# Reading a nanobody interface with uracil-DNA glycosylase

The starting design is a 115-residue nanobody that sits against helices and neighbouring loops of its target, a bacterial uracil-DNA glycosylase.

Target sequence: MQSIDASWQTIIQQALSTVEPHYMEQLHKNPNWLPGQDKIFNAFSLPLAQTEYILFGESPYPRAESANGYAFWDANVGDIWTETGLSKPVNRATSLRNILKMLLVADNQLMPSDTSQAAIAKTDKSNYIHSLAELFENMQRHGILLLNASLVLSQNKVQYDAKHWRPFMAELLQQIALTKPDIKLILLGNIAKEINKFTATKQFDCFYSEHPYNVSFINNPQVLEFFGPFHLLEKS

Starting nanobody: QVQLVESGGGLVQAGGSLRLSCAASGFTVSINVMYWYRQAPGKEREWVAAIKPLGDKTEYADSVKGRFTISRDNAKNTVYLQMNSLKPEDTAVYYCYVILSGFYWGQGTQVTVSA

The two are predicted to dock like this:
């Protein structure tokens, strides 16, 4: 029924208290913002005690069928695989494509020099998940909370929404640092610059890399070493 | 079940005062940001006041600052809006509001300020 786990309620209310009331008024007046009021806090369905990492995204996907309240998770993408390799929806999504290629390299299913569709088609998927939803569910099972730095995307207002959510993120991170400081932040690409502006960020251990939009992500040794041990493609 | 029930509205002369109450159930007022909004006839709902958790810090719309005071009684799980120096422009339905897993509104209470 509720998207927020009870363990987050006090922290979320303290962070909400920093958001300008006039901004919230605009959200009520214009209901077409993404991901919508029933999904805005979905990332906090992972209980605080089970949260070991926060993977930051920037903002919701700009399409309603894709934006589900979780960073990186495109709700419009179903199957990961086809008989020819990655499915067309995954291949068209540069960041998702490169994440999946990285995970296959980390599992020793691909040579770093050959991440082609033909090579992917030949990999052994008998113990693998099949859907993108299962991938992000596996992330959550490993305690990875999937949080956008801006919880809202209004039509053509990405910078405006991001500005209004900065006080929320600053307070959120401060309250997390007081409550569960062993959480590690996963900061891929330019989002690290924004998150590092918050004083509270200095209290966390952080993992940094380039954004998965860059093909260099696929074979980055630090990325492979960090994500490989999760075995995110395996069933259960 | 989350429920917000406003009361205390009525008819008052300009310059007068009213105190609105919002009785909350299904959640704890003291740990949530609580809001008052209002909607004048033919106008959009607008923010009036907010009270923050744990420190009782308050914020007000410019149009009511200095005249309205938001407060709460945690033992009664109730939020108040003391409205002083009322003006005809304050005529509206006043709503209590909270953000939890969703957006929850009370049914509203009518305030009418006569010239």
């Amino acid at each position: 029924m509720q998207s927020i786990d009870a363990s987050w309620q006090t922290i979320i209310q303290q962070a909400l208290s920093t958001v300008e009331p006039h901004y919230m008024e605009q959200l009520h007046k214009n209901p077409n913002w993404l991901p919508g009021q029933d999904k805005i806090f979905n990332a906090f369905s992972l209980p605080l005690a089970q949260t070991e990492y926060i993977l930051f995204g920037e903002s919701p996907y700009p399409r309603a069928e894709s934006a589900n309240g979780y960073a990186f998770w495109d709700a419009n993408v179903g199957d990961i695989w086809t008989e020819t390799g990655l499915s067309k929806p995954v291949n068209r999504a540069t960041s998702l494509r490169n994440i999946l290629k990285m995970l296959l390299v980390a599992d020793n299913q691909l040579m770093p020099s050959d991440t082609s569709q033909a090579a992917i088609a030949k990999t052994d998927k008998s113990n693998y998940i099949h859907s993108l939803a299962e991938l992000f569910e596996n992330m959550q099972r490993h305690g990875i909370l999937l949080l956008n730095a801006s919880l809202v995307l209004s039509q053509n207002k990405v910078q405006y929404d991001a500005k209004h959510w900065r006080p929320f993120m600053a307070e959120l991170l401060q309250q997390i640092a007081l409550t569960k400081p062993d959480i590690k932040l996963i900061l891929l690409g330019n989002i690290a610059k924004e998150i590092n502006k918050f004083t509270a960020t200095k209290q966390f251990d952080c993992f940094y890399s380039e954004h998965p939009y860059n093909v260099s992500f696929i074979n980055n040794p630090q990325v492979l070493e960090f994500f490989g041990p999760f075995h995110l493609l395996e069933k259960s | 079940q989350v429920q917000l029930v406003e009361s205390g509205g009525g008819l008052v002369q300009a310059g007068g005062s009213l105190r609105l109450s919002c009785a909350a159930s299904g959640f704890t007022v003291s740990i949530n940001v609580m809001y008052w909004y209002r909607q004048a006839p033919g106008k959009e709902r607008e923010w009036v006041a907010a009270i923050k958790p744990l420190g009782d810090k308050t914020e007000y719309a410019d149009s009511v600052k200095g005249r309205f005071t938001i407060s709460r009684d945690n033992a009664k799980n109730t939020v108040y809006l003391q409205m002083n120096s009322l003006k005809p422009e304050d005529t509206a339905v006043y709503y209590c509001y909270v953000i939890l897993s969703g957006f929850y509104w009370g049914q509203g209470t009518q305030v009418t300020v006569s010239a």

All structures and outcomes here come from computation, and none has been checked by experiment. Residues are numbered sequentially along each chain, without an antibody numbering scheme.

The binder's CDR1 and CDR2 loops meet the target helix carrying Q13, Q14 and S17. In CDR3, I99 rests against target L16 and F41, while F103 lies against target H28, W33 and Q37. The framework takes part too, covering target P21, E25, H28 and K29.

Each mutant is made from the current lead, the best design so far, and compared with it. Mutations always refer to the binder.

## The loops along the target helices

Would L54→F + Y97→K disrupt binding to the target? Yes, binding is predicted to weaken. In the current lead, L54 touches target Q14, and Y97 both packs against target H28 and hydrogen-bonds to it. The mutant has no reliable pose. Losing the tyrosine's ring and hydroxyl is a plausible cause, but the two mutations cannot be judged separately.

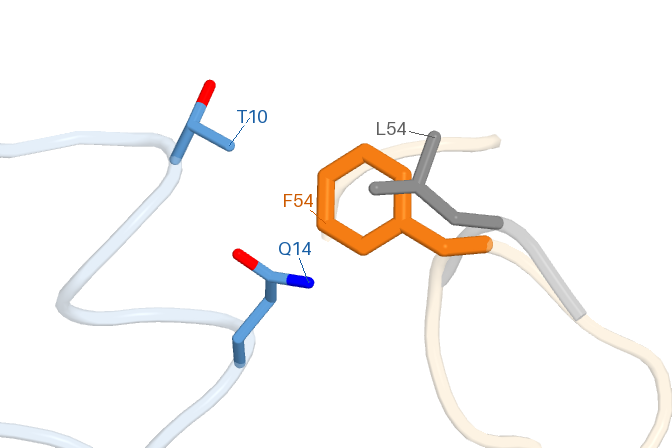
L54→F beside target T10 and Q14, with the old side chain gray, the new one orange and target residues blue. Here and below, any dashes link polar atoms that lie close in one sampled model; the text follows the consensus of the predictions, so the two can differ.

Does V33→N weaken or strengthen the binder's grip? It weakens the predicted grip. V33, in CDR1, lies against target S17 and hydrogen-bonds through its backbone to target Q13. The mutant cannot be placed with confidence, so it is only an inference that the polar amide finds no good partners in this setting.

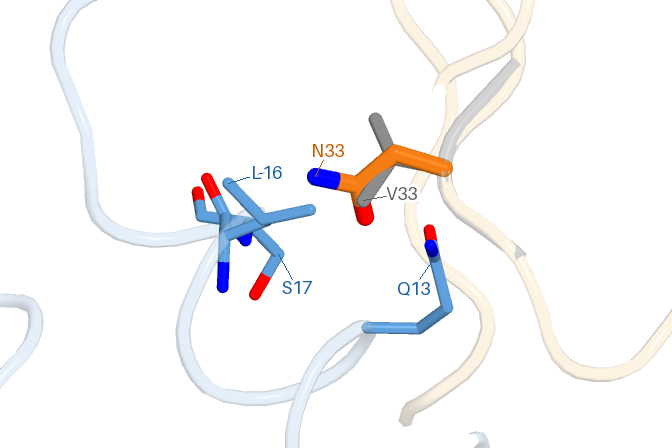
V33→N overlaid on the earlier pose, near target Q13, L16 and S17.

Could P53→I weaken the interaction with the target? Unlikely; it is expected to stay similar. Isoleucine touches target Q13 and Q14 just as this CDR2 proline does, suggesting that another nonpolar side chain can serve. Elsewhere, binder E46 comes close to the like-charged target E25. The mutation is not kept.

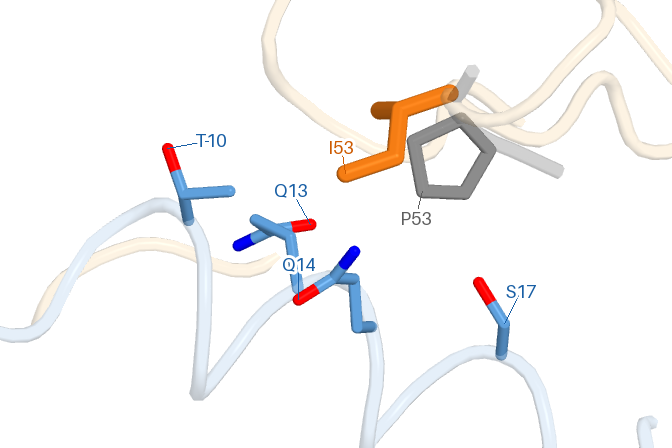
P53→I with target T10, Q13, Q14 and S17.

Should you prioritize P53→K when choosing which binders to make? No, predicted binding falls. Proline's contacts with target Q13 and Q14 give way to an uncertain pose. Since isoleucine is tolerated, lysine's charge or length is a likelier problem than the loss of proline.

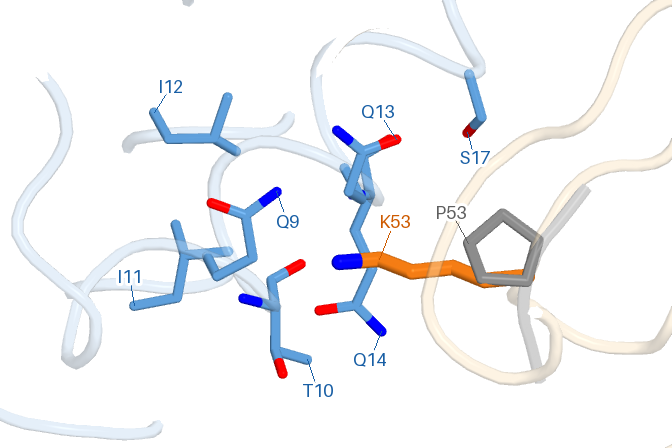
P53→K overlaid on the earlier pose, with target residues including Q13, Q14 and S17.

Would K52→S disrupt binding? Yes, modelled binding is weaker. K52, in CDR2, leans on target S17 and hydrogen-bonds to its backbone. Serine is probably too short to do the same, although there is no dependable pose to confirm this.

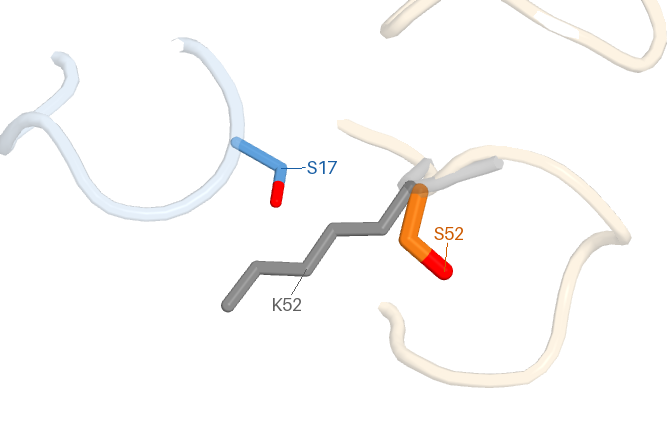
K52→S overlaid on the earlier pose, beside target S17.

Does N32→Y + I99→L loosen or tighten the grip? It is predicted to loosen it. N32, in CDR1, hydrogen-bonds to target Q9 and Q13, and I99 fits against the hydrophobic target residues L16 and F41. The mutant's placement is unresolved. A bulky ring could upset the polar contacts, or leucine's different branching could spoil the fit.

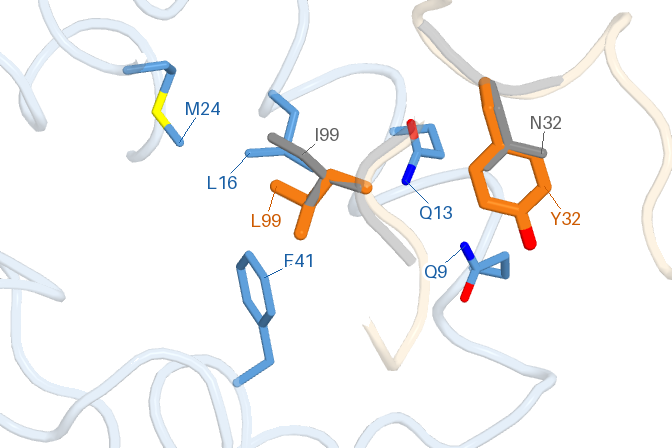
N32→Y + I99→L overlaid on the earlier pose, with target Q9, Q13, L16, M24 and F41.

## The surfaces around target P21 and D38

Could E59→L weaken the interaction? Unlikely; it is predicted to strengthen it greatly. E59, in CDR2, only grazes target P21, whereas leucine packs against it. A proline ring offers a nonpolar surface, which probably suits leucine better than a carboxylate that prefers to stay in water. This mutant becomes the current lead.

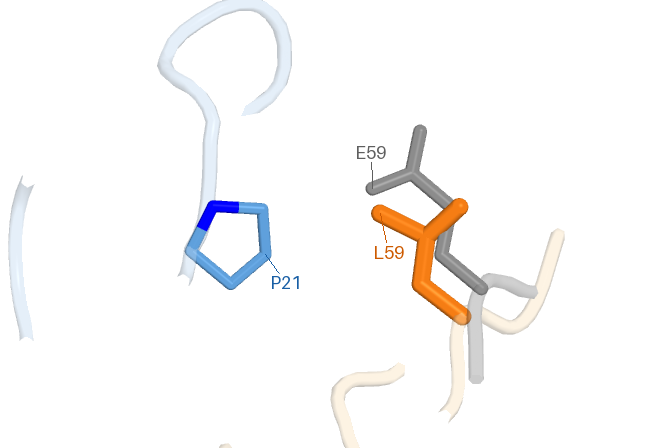
E59→L next to target P21.

Should you prioritize G102→R? Yes, predicted binding rises. This CDR3 glycine has no lasting contact with the target, but arginine forms a salt bridge with target D38 and lies against target M1.

Its neighbours gain as well. Binder S101 hydrogen-bonds to the backbone of target I4, and binder F103 adds packing against target M24 and a backbone hydrogen bond to target Q37. These gains appear to outweigh a lost bond between binder N32 and target Q9. R102 joins L59 in the current lead.

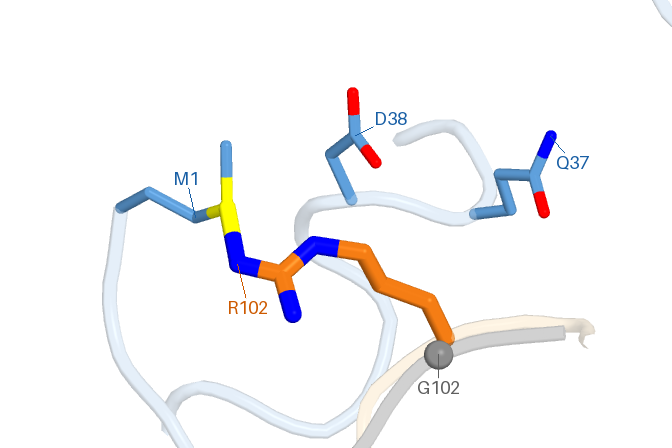
G102→R with target M1, Q37 and D38.

## CDR3 and the target's N-terminal region

Would I31→K + I99→H disrupt binding? Yes, predicted binding drops sharply, and no clear pose emerges. I31, in CDR1, only brushes target T10 and Q13, while I99 sits against target L16 and F41. Placing a polar histidine on that hydrophobic patch is the likelier cause, though the lysine may contribute.

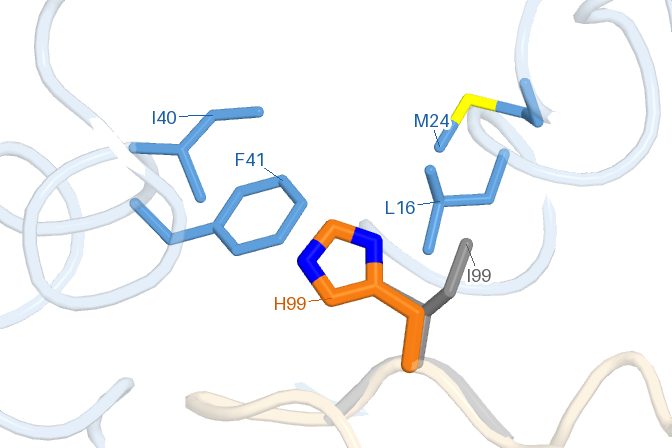
I99→H overlaid on the earlier pose, among target L16, M24, I40 and F41.

Does R102→L weaken or strengthen the grip? It weakens the modelled grip greatly. Leucine cannot form the salt bridge with target D38, and it does not hold on to target M1 either. Binder F103 loses its contact with target M24 and its backbone bond to target Q37. The bond from binder N32 to target Q9 returns, but evidently does not compensate.

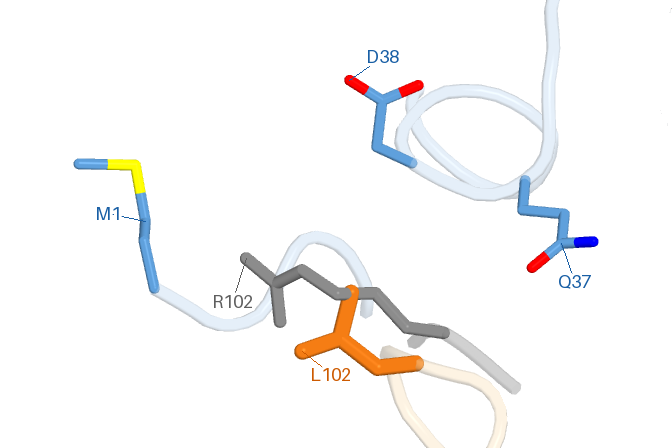
R102→L with target M1, Q37 and D38.

Could L54→Y + S101→Y weaken the interaction? Yes, it is expected to become much weaker. In the current lead, L54 hardly reaches target Q14, but S101 nestles against target S3 and bonds to the backbone of target I4. Tyrosine may be too large for the serine's place. With two mutations and no trustworthy pose, however, the cause remains open.

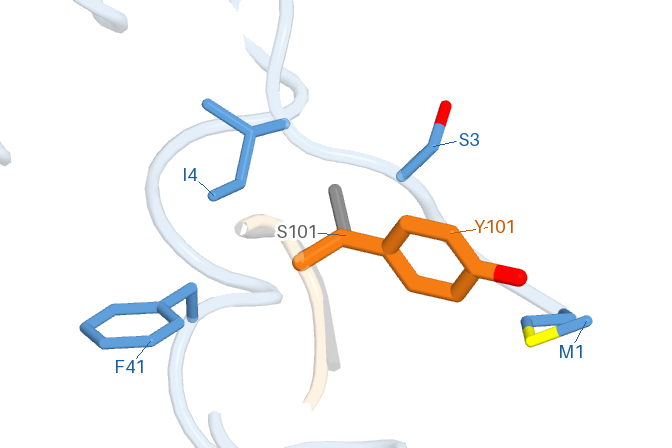
S101→Y near target M1, S3, I4 and F41.

## CDR1 and CDR2 at target Q13 and S17

Should you prioritize V33→N + P53→V? Yes, computed binding improves. N33 keeps valine's backbone bond to target Q13 and its packing against target S17. It gives up contact with target L16, but adds hydrogen bonds to target S17 and to both the side chain and backbone of target Q13. An amide can donate and accept hydrogen bonds, which suits this polar helix face.

V53 touches target Q13 and Q14, where proline in the current lead packs only against Q13. Nearby, binder K52 gains a bond to the backbone of target V19, and binder L54 gains packing and a backbone bond with target S17.

Recall that V33→N alone lowers predicted binding in the starting design. Valine at 53 may help seat the asparagine, but L59 and R102 are also present now, so the difference cannot be assigned to one partner. Both mutations are carried forward.

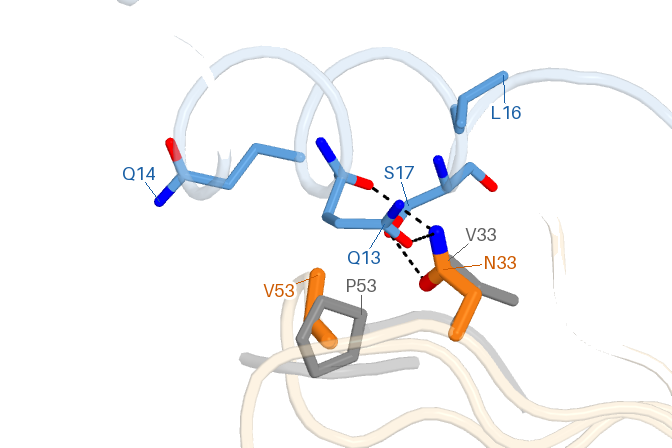
V33→N + P53→V along target Q13, Q14, L16 and S17.

Would N33→E + L100→I disrupt binding? Yes, the predicted loss is large. N33 bonds to target Q13 and S17, whereas L100, in CDR3, only skims target I4, Q13 and F41. Glutamate is longer and charged, and its side chain cannot donate hydrogen bonds. That makes it the main suspect, but the pose is uncertain and neither mutation is tested alone.

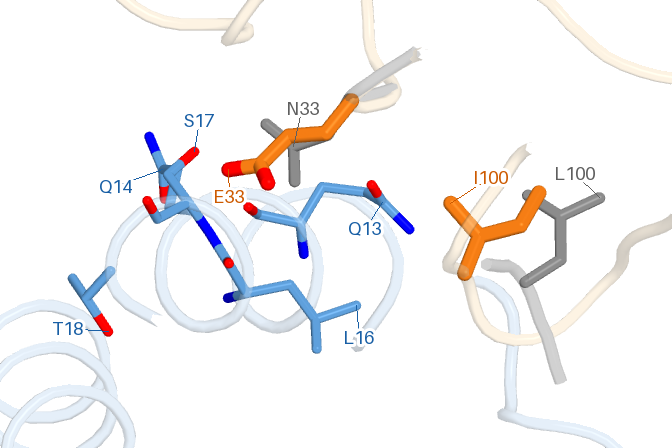
N33→E + L100→I overlaid on the earlier pose, with target Q13, Q14, L16, S17 and T18.

Does I31→L loosen or tighten the grip? Neither; the predicted grip is essentially unchanged. Both side chains make only glancing contact with target Q13, so their shape probably matters little. The current lead keeps I31.

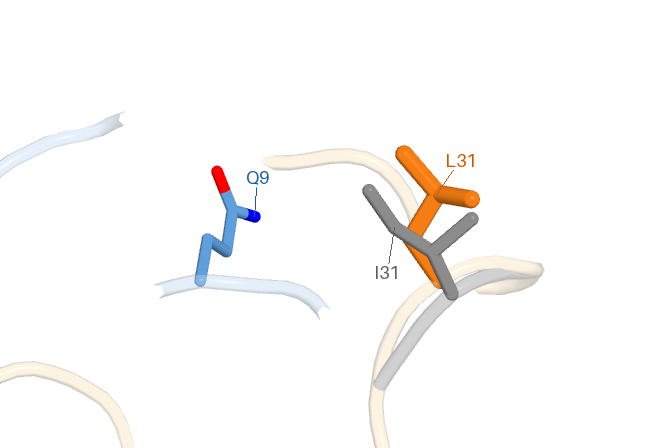
I31→L near target Q9.

## CDR3 opposite target D38

Could R102→G weaken the interaction? Yes, it is predicted to do so. Restoring glycine removes the salt bridge with target D38 and the packing against target M1, leaving a faint touch on target Q37. Hydrogen bonds from binder Y37 to target H28 and from the binder's F103 backbone to target Q37 also disappear. Arginine thus seems to matter even with N33 and V53 in place, and it stays.

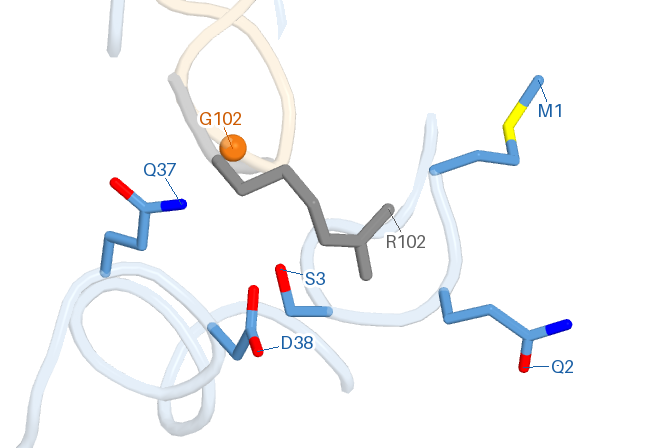
R102→G with target M1, Q2, S3, Q37 and D38.

## The whole interface

The best design carries V33→N + P53→V + E59→L + G102→R. It is predicted to bind far better than the starting nanobody, and its interface is modelled with confidence.

Final nanobody: QVQLVESGGGLVQAGGSLRLSCAASGFTVSINNMYWYRQAPGKEREWVAAIKVLGDKTLYADSVKGRFTISRDNAKNTVYLQMNSLKPEDTAVYYCYVILSRFYWGQGTQVTVSA

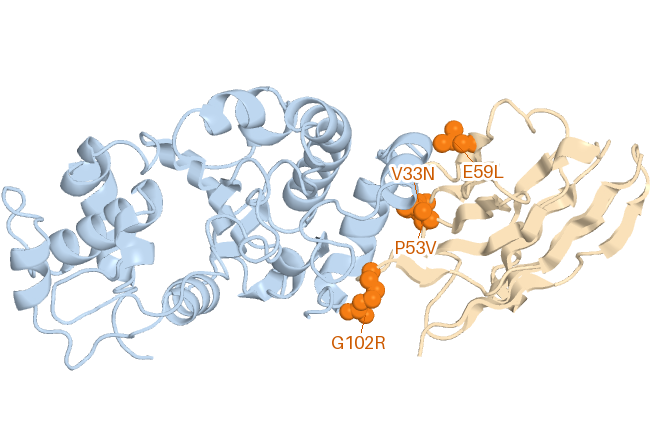
The final complex, with the target pale blue, the binder pale orange and side chains that differ from the start as orange spheres.

The predictions most clearly favor a nonpolar leucine at binder position 59, against target P21, and an arginine at 102, reaching target D38. Single mutations support both. Along target Q13 and S17, they favor hydrogen-bonding side chains at binder N32, N33 and K52, beside a nonpolar residue at 53. N33 is favored only in the company of V53, L59 and R102.

The best design also retains I99 on the hydrophobic patch of target L16, M24 and F41, a small S101 beside the target's N-terminus, and the aromatic Y37, Y97, F103 and W105 around target H28.

In the binder, the predictions argue against lysine at 53, serine at 52, and leucine or glycine at 102. Paired mutations suggest, less firmly, avoiding glutamate at 33, lysine at 97, replacements for I99, and bulky rings at 32, 54 or 101.